Antibody Fv variants against a bacterial DUF559 domain-containing protein

Target sequence: MRYGFVATAYTFSTMRPRARDMRGAPTPTEALLWGALRRGQLGVRFLRQVVLGRFIADFYAPSARLAVEVDGPVHAGRRAYDRQRDAALAARGVRTLRIEAWRVERELAAVVAGIRGALGT

Starting Fv: VH: QVQLVQSGAEVKKPGSSVKVSCKASGGNFKDLDIHWVRQAPGQGLEWMGGIEINYNIADYNQRFKGRVTITADESTSTAYMELSSLRSEDTAVYYCARSEEGDQDDDKFDYWGQGTLVTVSS VL: DIVMTQTPLSLSVTPGQPASISCRSSQSLLVFEDMYLLHWYLQKPGQSPQLLIYFASKRFSGVPDRFSGSGSGTDFTLKISRVEAEDVGVYYCMQSWQTPLTFGQGTKLEIK

Co-folded model of the target and the binder:
Amino acid sequence: MRYGFVATAYTFSTMRPRARDMRGAPTPTEALLWGALRRGQLGVRFLRQVVLGRFIADFYAPSARLAVEVDGPVHAGRRAYDRQRDAALAARGVRTLRIEAWRVERELAAVVAGIRGALGT
Amino acid sequence: QVQLVQSGAEVKKPGSSVKVSCKASGGNFKDLDIHWVRQAPGQGLEWMGGIEINYNIADYNQRFKGRVTITADESTSTAYMELSSLRSEDTAVYYCARSEEGDQDDDKFDYWGQGTLVTVSS
Amino acid sequence: DIVMTQTPLSLSVTPGQPASISCRSSQSLLVFEDMYLLHWYLQKPGQSPQLLIYFASKRFSGVPDRFSGSGSGTDFTLKISRVEAEDVGVYYCMQSWQTPLTFGQGTKLEIK
């Protein structure tokens, strides 16, 4: 089992559309959240950097059909695009839970509780 | 050219340890997951564990936890599996296998090492 | 643990005839839509396993097109349209949906 989808989604022009202009490992914030999600710690398996149709989810739990996205400051200005993406995934049975990066950094326990609550529904 | 080359066969006494190496070439070692699978004589395949090289995170089949340690050395592009407290039922061919980071989180084993026979006998 | 059950455990096939091997998982292997974390390997006599089919239906590079995979959910099938002598060996399905990664018991294919 692979728990990580590293850098390659972010660093090559032939890779997935989301990450072509960056190199390296997942952001420190994504790595922090992964530490709480990995190995089925919340009762279900999460996968990283999962292709869902034409979108890439930061984290995805197949059994719950739940995508979890960590939004940095850049995403704050993209509300309409995010709504369209989330609606497209919802039409295909996937719920999206969006979490601000600063909350992962400062309120990790609350973030994890929120994810656990979403898995329950 | 992708290749996984394992260390040679070993004969061990019960209670000792064995460390098998797996040198990877023909790709970017850091982008690999390396897994260890064993096959007792005349038997099927059994996954022992694996390591994500980029994160240096190992995961183990619980039936081996406590006896198996999987590590990697990026400078030599080599992964290792050490099995301790050997018993006669650990006699098997030990394979390393790789999965490469792609579009999806998977763990399909696209290339395998040649296998290392470990014989445990008194 | 996800239990993988193969049938049959052995089969004898006349060269040129088709063969079909079934693999059933104890739970769904679905990630999303038509993507399943189910893979097929062939271990020829005296050799390491080699990947044949991944994601249930995709042929690995260099695998002849007489090999095909299908299935969904918990039921998967490997088919060989016309068996050749080089196809002799043991076929294994494997799930990679969760750890521990688990294999089916294997299906030994022989030429009769």

The site combined arginines in loops (R38, R39, R45), strand residues including L47, R48, L52 and Y60, and helical residues including W34, P62 and R92. Binder residues carry VH or VL here, unprefixed residues are the target's, and numbering is sequential along each chain. All structures and binding effects were computed, not measured.

In the starting design, VH D105 and VL V31 lay against L47, VL F32 touched L52, R92 and V94, and VL E33 formed a salt bridge with R92. VL S96 and VL W97 made backbone hydrogen bonds to R45, and the tryptophan also rested on P62 and S63.

The first variant combined VH Q104->G and VL V31->I. The glutamine had grazed V50 and V51, and the valine had touched L47. Compared with the start, these edits produced equivalent predicted binding, so the start remained the running best. In a shifted pose, the isoleucine also reached Y60, VH E52 hydrogen-bonded to W34 and VH D105 paired with R48, all without evident benefit.

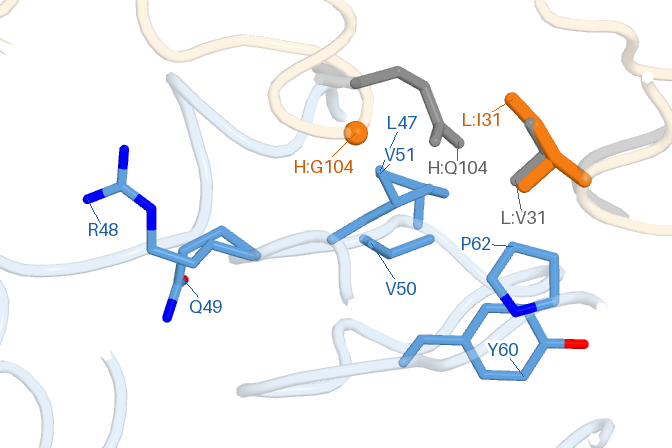
VL V31->I and VH Q104->G near L47, V50 and Y60, with old side chains gray, new ones orange and target residues blue. In every panel, a dashed line is a polar contact in that particular model; a bond that most other predictions lack is treated as absent in the text.

The next variant carried VH E101->N, VH G102->H and VL W97->F. Neither CDR-H3 residue had held a steady contact, while the CDR-L3 tryptophan had engaged R45, P62 and S63. With these edits in place, predicted binding was stronger, and this became the running best. The pose moved, and the histidine met R20 and made a backbone hydrogen bond to R23. The phenylalanine kept P62 and S63, while VL V31 and VL F32 gained backbone bonds to Y60 and R65, respectively. Better seating of CDR-L1 may have helped, but no single edit could be credited.

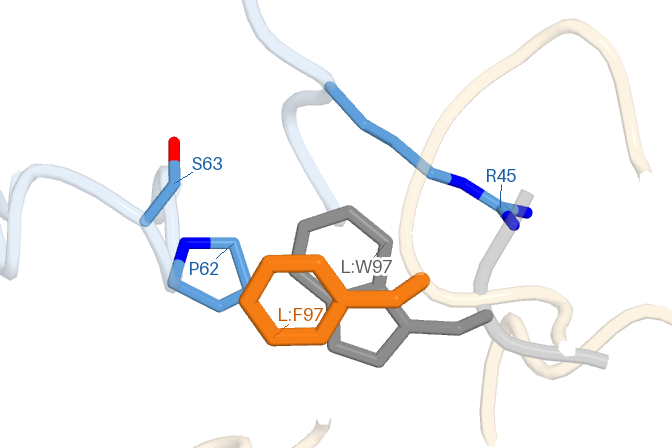
VL W97->F beside R45, P62 and S63.

VH H35->E and VH I57->D replaced a histidine that had brushed R39 and an isoleucine that had leaned on R38. The target was predicted to find this Fv a tighter partner, and both edits were carried forward. The new acids formed salt bridges with those same arginines, so charge pairing was a plausible reason. The pose also changed: VH H102 let go of R20 and R23, VH Y55 bonded to the A31 backbone, and VH N101 gained a backbone bond to R48.

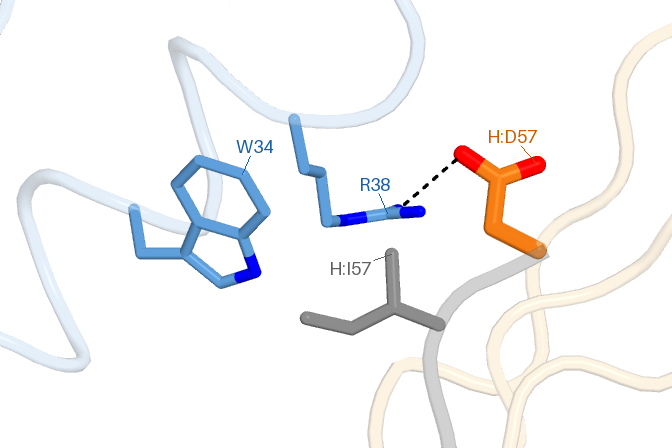
VH I57->D beside W34 and R38.

In CDR-H2, VH E52->D was paired with the reversal VH D57->I. Both old acids had formed salt bridges with R38, and the glutamate had also hydrogen-bonded to W34. The edits left the Fv a stronger predicted binder and the new running best. The shorter aspartate kept its bridge and lay against R38 and R39, while the isoleucine covered G35, R38 and Q41. As the pose adjusted, VH D33 and VH D106 also paired with R38, which may have made an acid at VH 57 unnecessary.

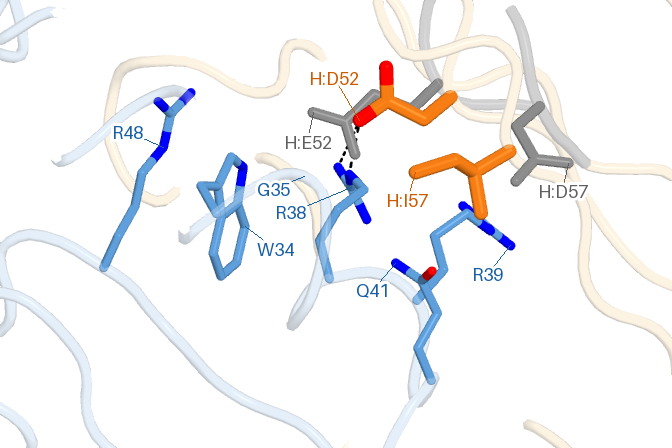
VH E52->D and VH D57->I among W34, G35, R38, R39 and Q41.

VH D52->E came with VL Y54->D. The aspartate had sat against R38 and R39, whereas the framework tyrosine had no lasting target contact. The predicted verdict was a large impairment, and the variant was dropped. The glutamate still paired with R38, but the pose shifted, its packing on R39 disappeared and VH D106 lost R38. The longer acid may have fitted this crowded region poorly, or a new framework charge may have disturbed the loops.

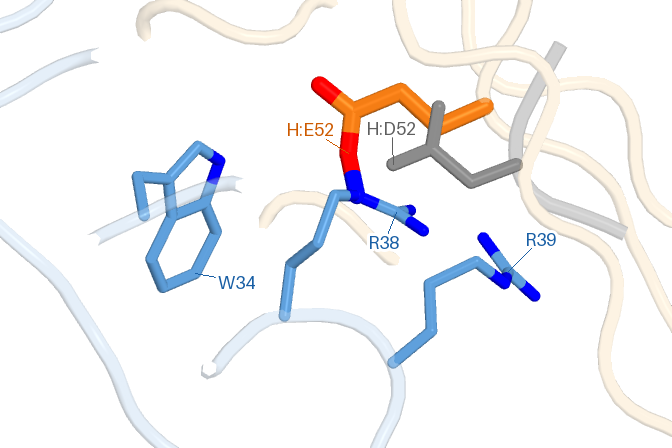
VH D52->E beside W34, R38 and R39.

VH I57->Y and VL F55->V changed the isoleucine on G35, R38 and Q41 and a CDR-L2 residue with no regular partner. Against the running best, they gave equivalent modelled binding and were not kept. The tyrosine lay on R39 and Q41, while VH Y55 lost its packing on A31 and VH D106 its bridge to R38. That bridge therefore seemed dispensable on its own.

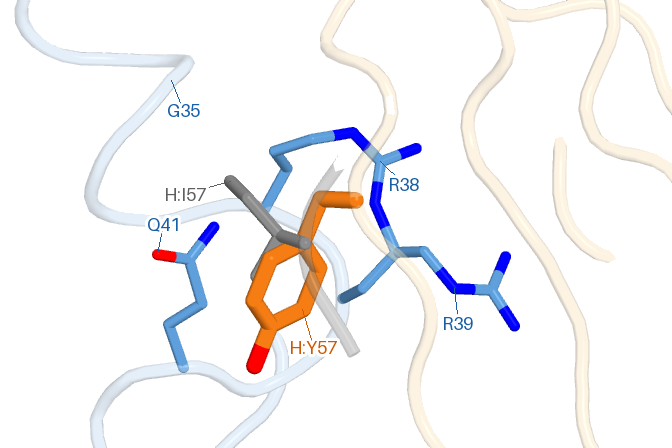
VH I57->Y near G35, R38, R39 and Q41.

Another variant combined VH D33->M, VL F32->V and VL Y54->P. The aspartate had bridged R38 and R39. The phenylalanine had spanned L52, G53, L89, R92 and V94 and made a backbone bond to R65, while the tyrosine had no steady contact. With these in place, computed binding was far weaker than for the running best. The methionine only rested on R39, and the valine reached just L52 and Y60 in an altered pose. Lost charge pairing, reduced hydrophobic contact and a proline straining the framework could each have contributed.

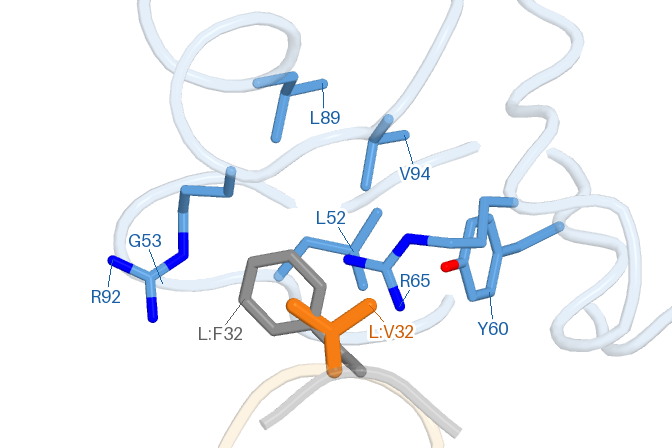
VL F32->V among L52, Y60, R65, L89, R92 and V94.

VH N101->E and VL E33->Q altered the asparagine that had a backbone bond to R48 and the glutamate paired with R92. The target was expected to find this variant a looser partner, and it was set aside. The new glutamate engaged W34 and R38, but the glutamine merely lay against R92, and in the shifted pose VL F32 lost R65 and L89. Another acid at R38 apparently did not make up for a poorer hold by CDR-L1.

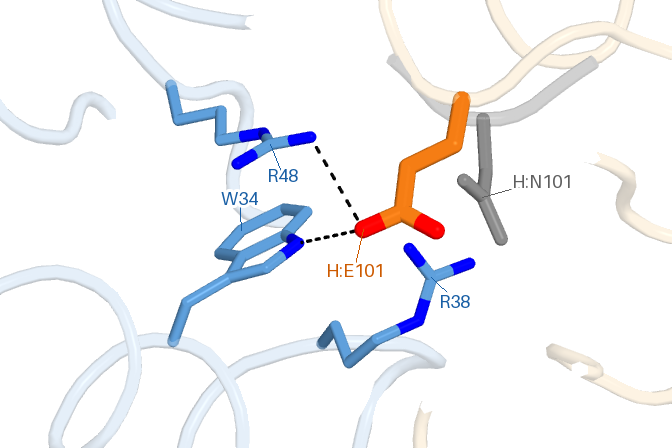
VH N101->E near W34, R38 and R48.

VL Y54->I and VL L101->F replaced the framework tyrosine, which lacked a stable contact, and a CDR-L3 leucine that had skimmed R45. They left the Fv an equally good binder in the prediction, and the running best stood. Neither position changed its contacts. VL 54 thus did not seem to need tyrosine. It may prefer a hydrophobic residue that suits a strand, although aspartate and proline had been tried only alongside interface edits.

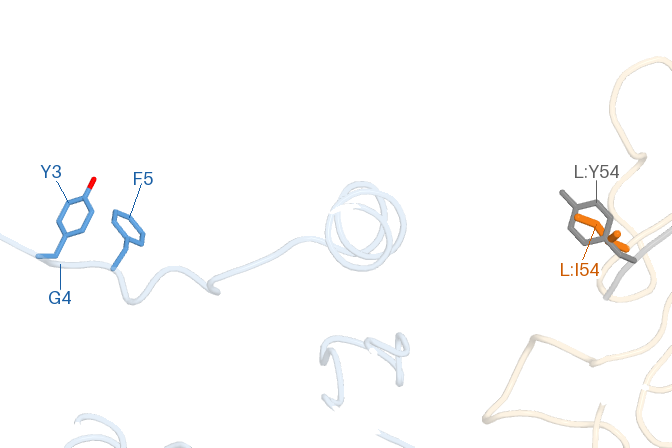
VL Y54->I with the target's Y3, G4 and F5.

VH Q104->W and VL T99->E followed. The glutamine had hydrogen-bonded to the Q49 backbone, and the threonine had lightly touched R45. The computed verdict was essentially no change, so neither was retained. The tryptophan spread across F12, M15, R23, L47 and V50, and the glutamate formed a salt bridge with R45. The contacts did not explain why this larger interface brought no gain.

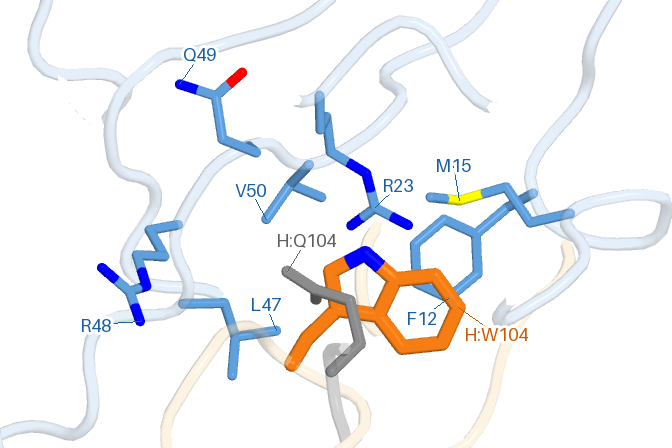
VH Q104->W among F12, M15, R23, L47, Q49 and V50.

In CDR-H3, VH D105->Y and VH D107->I removed one aspartate that by then had no steady partner and another that had paired with R45. Compared with the running best, they produced similar predicted binding and were not adopted. The tyrosine met F12, R16 and V51, but the R45 bridge was gone, VH D106 lost R38, and VH K108 came close to the likewise positive R45. New packing may have offset poorer electrostatics.

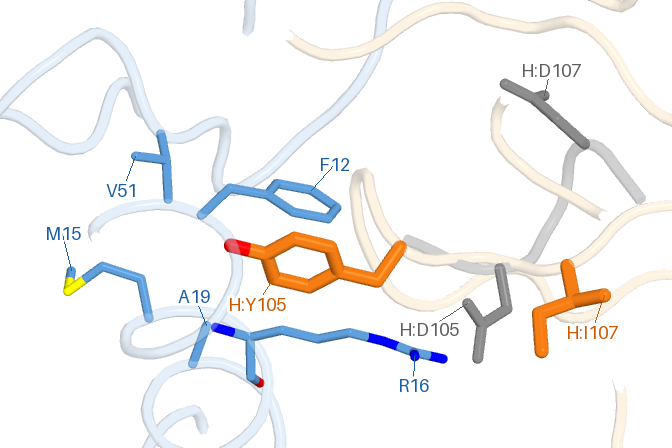
VH D105->Y and VH D107->I near F12, R16 and V51, with the old binder laid onto the new pose.

VH Q104->Y, VL F32->V and VL T99->Q were tried together. The old residues had respectively bonded to the Q49 backbone, covered the patch around L52 and V94, and grazed R45. With these edits in place, modelled binding was weaker than for the running best. The tyrosine found R23 and V50 and the new glutamine bonded to the R39 backbone, but the valine held only L52, and the CDR-L1 backbone bonds to Y60 and R65 vanished. Losing the phenyl ring was the likeliest cause, though it was not isolated.

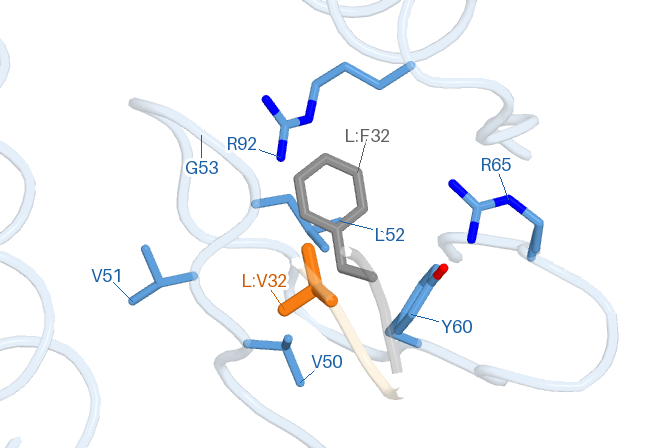
VL F32->V near L52, Y60, R65 and R92.

VL E33->Y and VL Q98->R replaced the acid paired with R92 and a glutamine at the fringe of R45. The target was predicted to find the result a looser partner, and it was discarded. The tyrosine turned to T8 and F12, VL F32 lost its bond to R65, and the arginine only brushed R45 and S63. As with VL E33->Q, losing the R92 salt bridge may have mattered, and added positive charge near R45 could also have hurt.

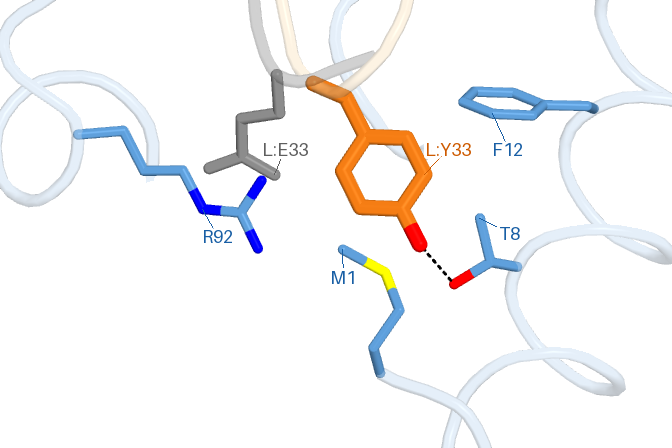
VL E33->Y with T8, F12 and R92, the old binder overlaid on the new pose.

VH Q104->G and VL V31->I were then applied again, now to the current running best. Here the glutamine had bonded to the Q49 backbone, and the valine had touched L47 and Y60. The pair left the Fv an equally good predicted binder and was not carried on. Despite a shift in pose, the isoleucine reproduced the valine's contacts. The glycine gave up Q49, suggesting that this bond contributed little.

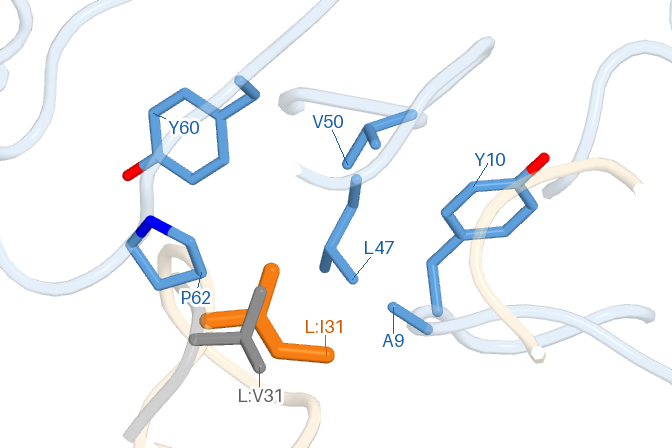
VL V31->I beside L47, V50, Y60 and P62.

VL F32->M and VL S96->G changed the ring on the L52 patch and a serine with a backbone bond to R45. The predicted verdict was impairment, and the running best was unchanged. Glycine preserved the R45 bond, whereas methionine reached only L52 and R92, and the backbone bonds to Y60 and R65 were lost. A flexible chain probably seated CDR-L1 less well than a flat ring, although glycine may also have loosened CDR-L3.

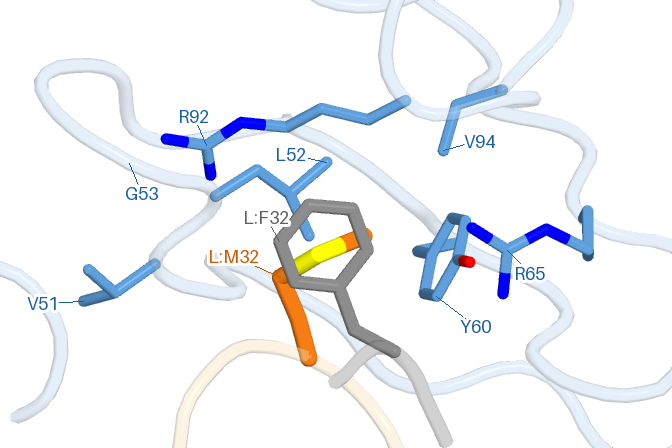
VL F32->M among L52, Y60, R65, R92 and V94.

VH I57->V and VL K58->N shortened the isoleucine on G35, R38 and Q41 and replaced a CDR-L2 lysine with no persistent contact. Relative to the running best, they produced equivalent computed binding and were not kept. The valine touched only Q41, so broad packing from this position appeared optional.

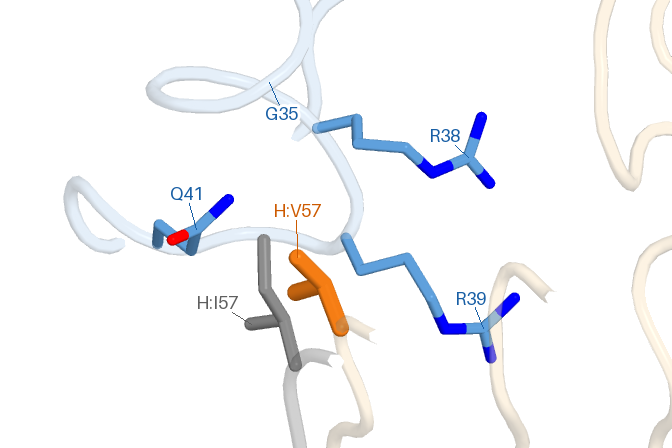
VH I57->V near G35, R38, R39 and Q41.

The best design overall was the fourth variant, which was predicted to bind far better than the start. It differed from the start by VH H35->E, VH E52->D, VH E101->N, VH G102->H and VL W97->F, and its interface was modelled with confidence.

Final Fv: VH: QVQLVQSGAEVKKPGSSVKVSCKASGGNFKDLDIEWVRQAPGQGLEWMGGIDINYNIADYNQRFKGRVTITADESTSTAYMELSSLRSEDTAVYYCARSENHDQDDDKFDYWGQGTLVTVSS VL: DIVMTQTPLSLSVTPGQPASISCRSSQSLLVFEDMYLLHWYLQKPGQSPQLLIYFASKRFSGVPDRFSGSGSGTDFTLKISRVEAEDVGVYYCMQSFQTPLTFGQGTKLEIK

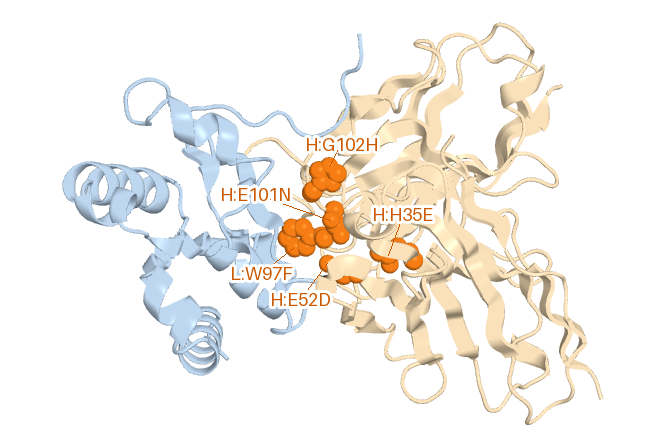
The whole final complex, with the target pale blue, the binder pale orange and side chains that differ from the start as orange spheres.

The predictions favored a binder that met the target's arginines with well-placed acids. VH D33, VH E35, VH D52, VH D59 and VH D106 surrounded R38 and R39, VH D107 paired with R45, and VL E33 with R92. They also favored an aromatic ring at VL 32 on the patch of L52, L89 and V94, valine or isoleucine at VL 31 against L47 and Y60, and the accompanying backbone bonds to Y60 and R65. The rings of VL F97 on P62 and S63 and of VH Y55 on A31, W34 and G35 completed the interface, with backbone bonds from VH N101 to R48 and VL S96 to R45.

The predictions disfavored variants that replaced VL F32, removed the charge of VL E33 or VH D33, lengthened VH D52, or put aspartate or proline at VL 54, although each of those edits came with others. VH 57 and VH 104 tolerated side chains of varied size, and extra bulk there brought no predicted gain.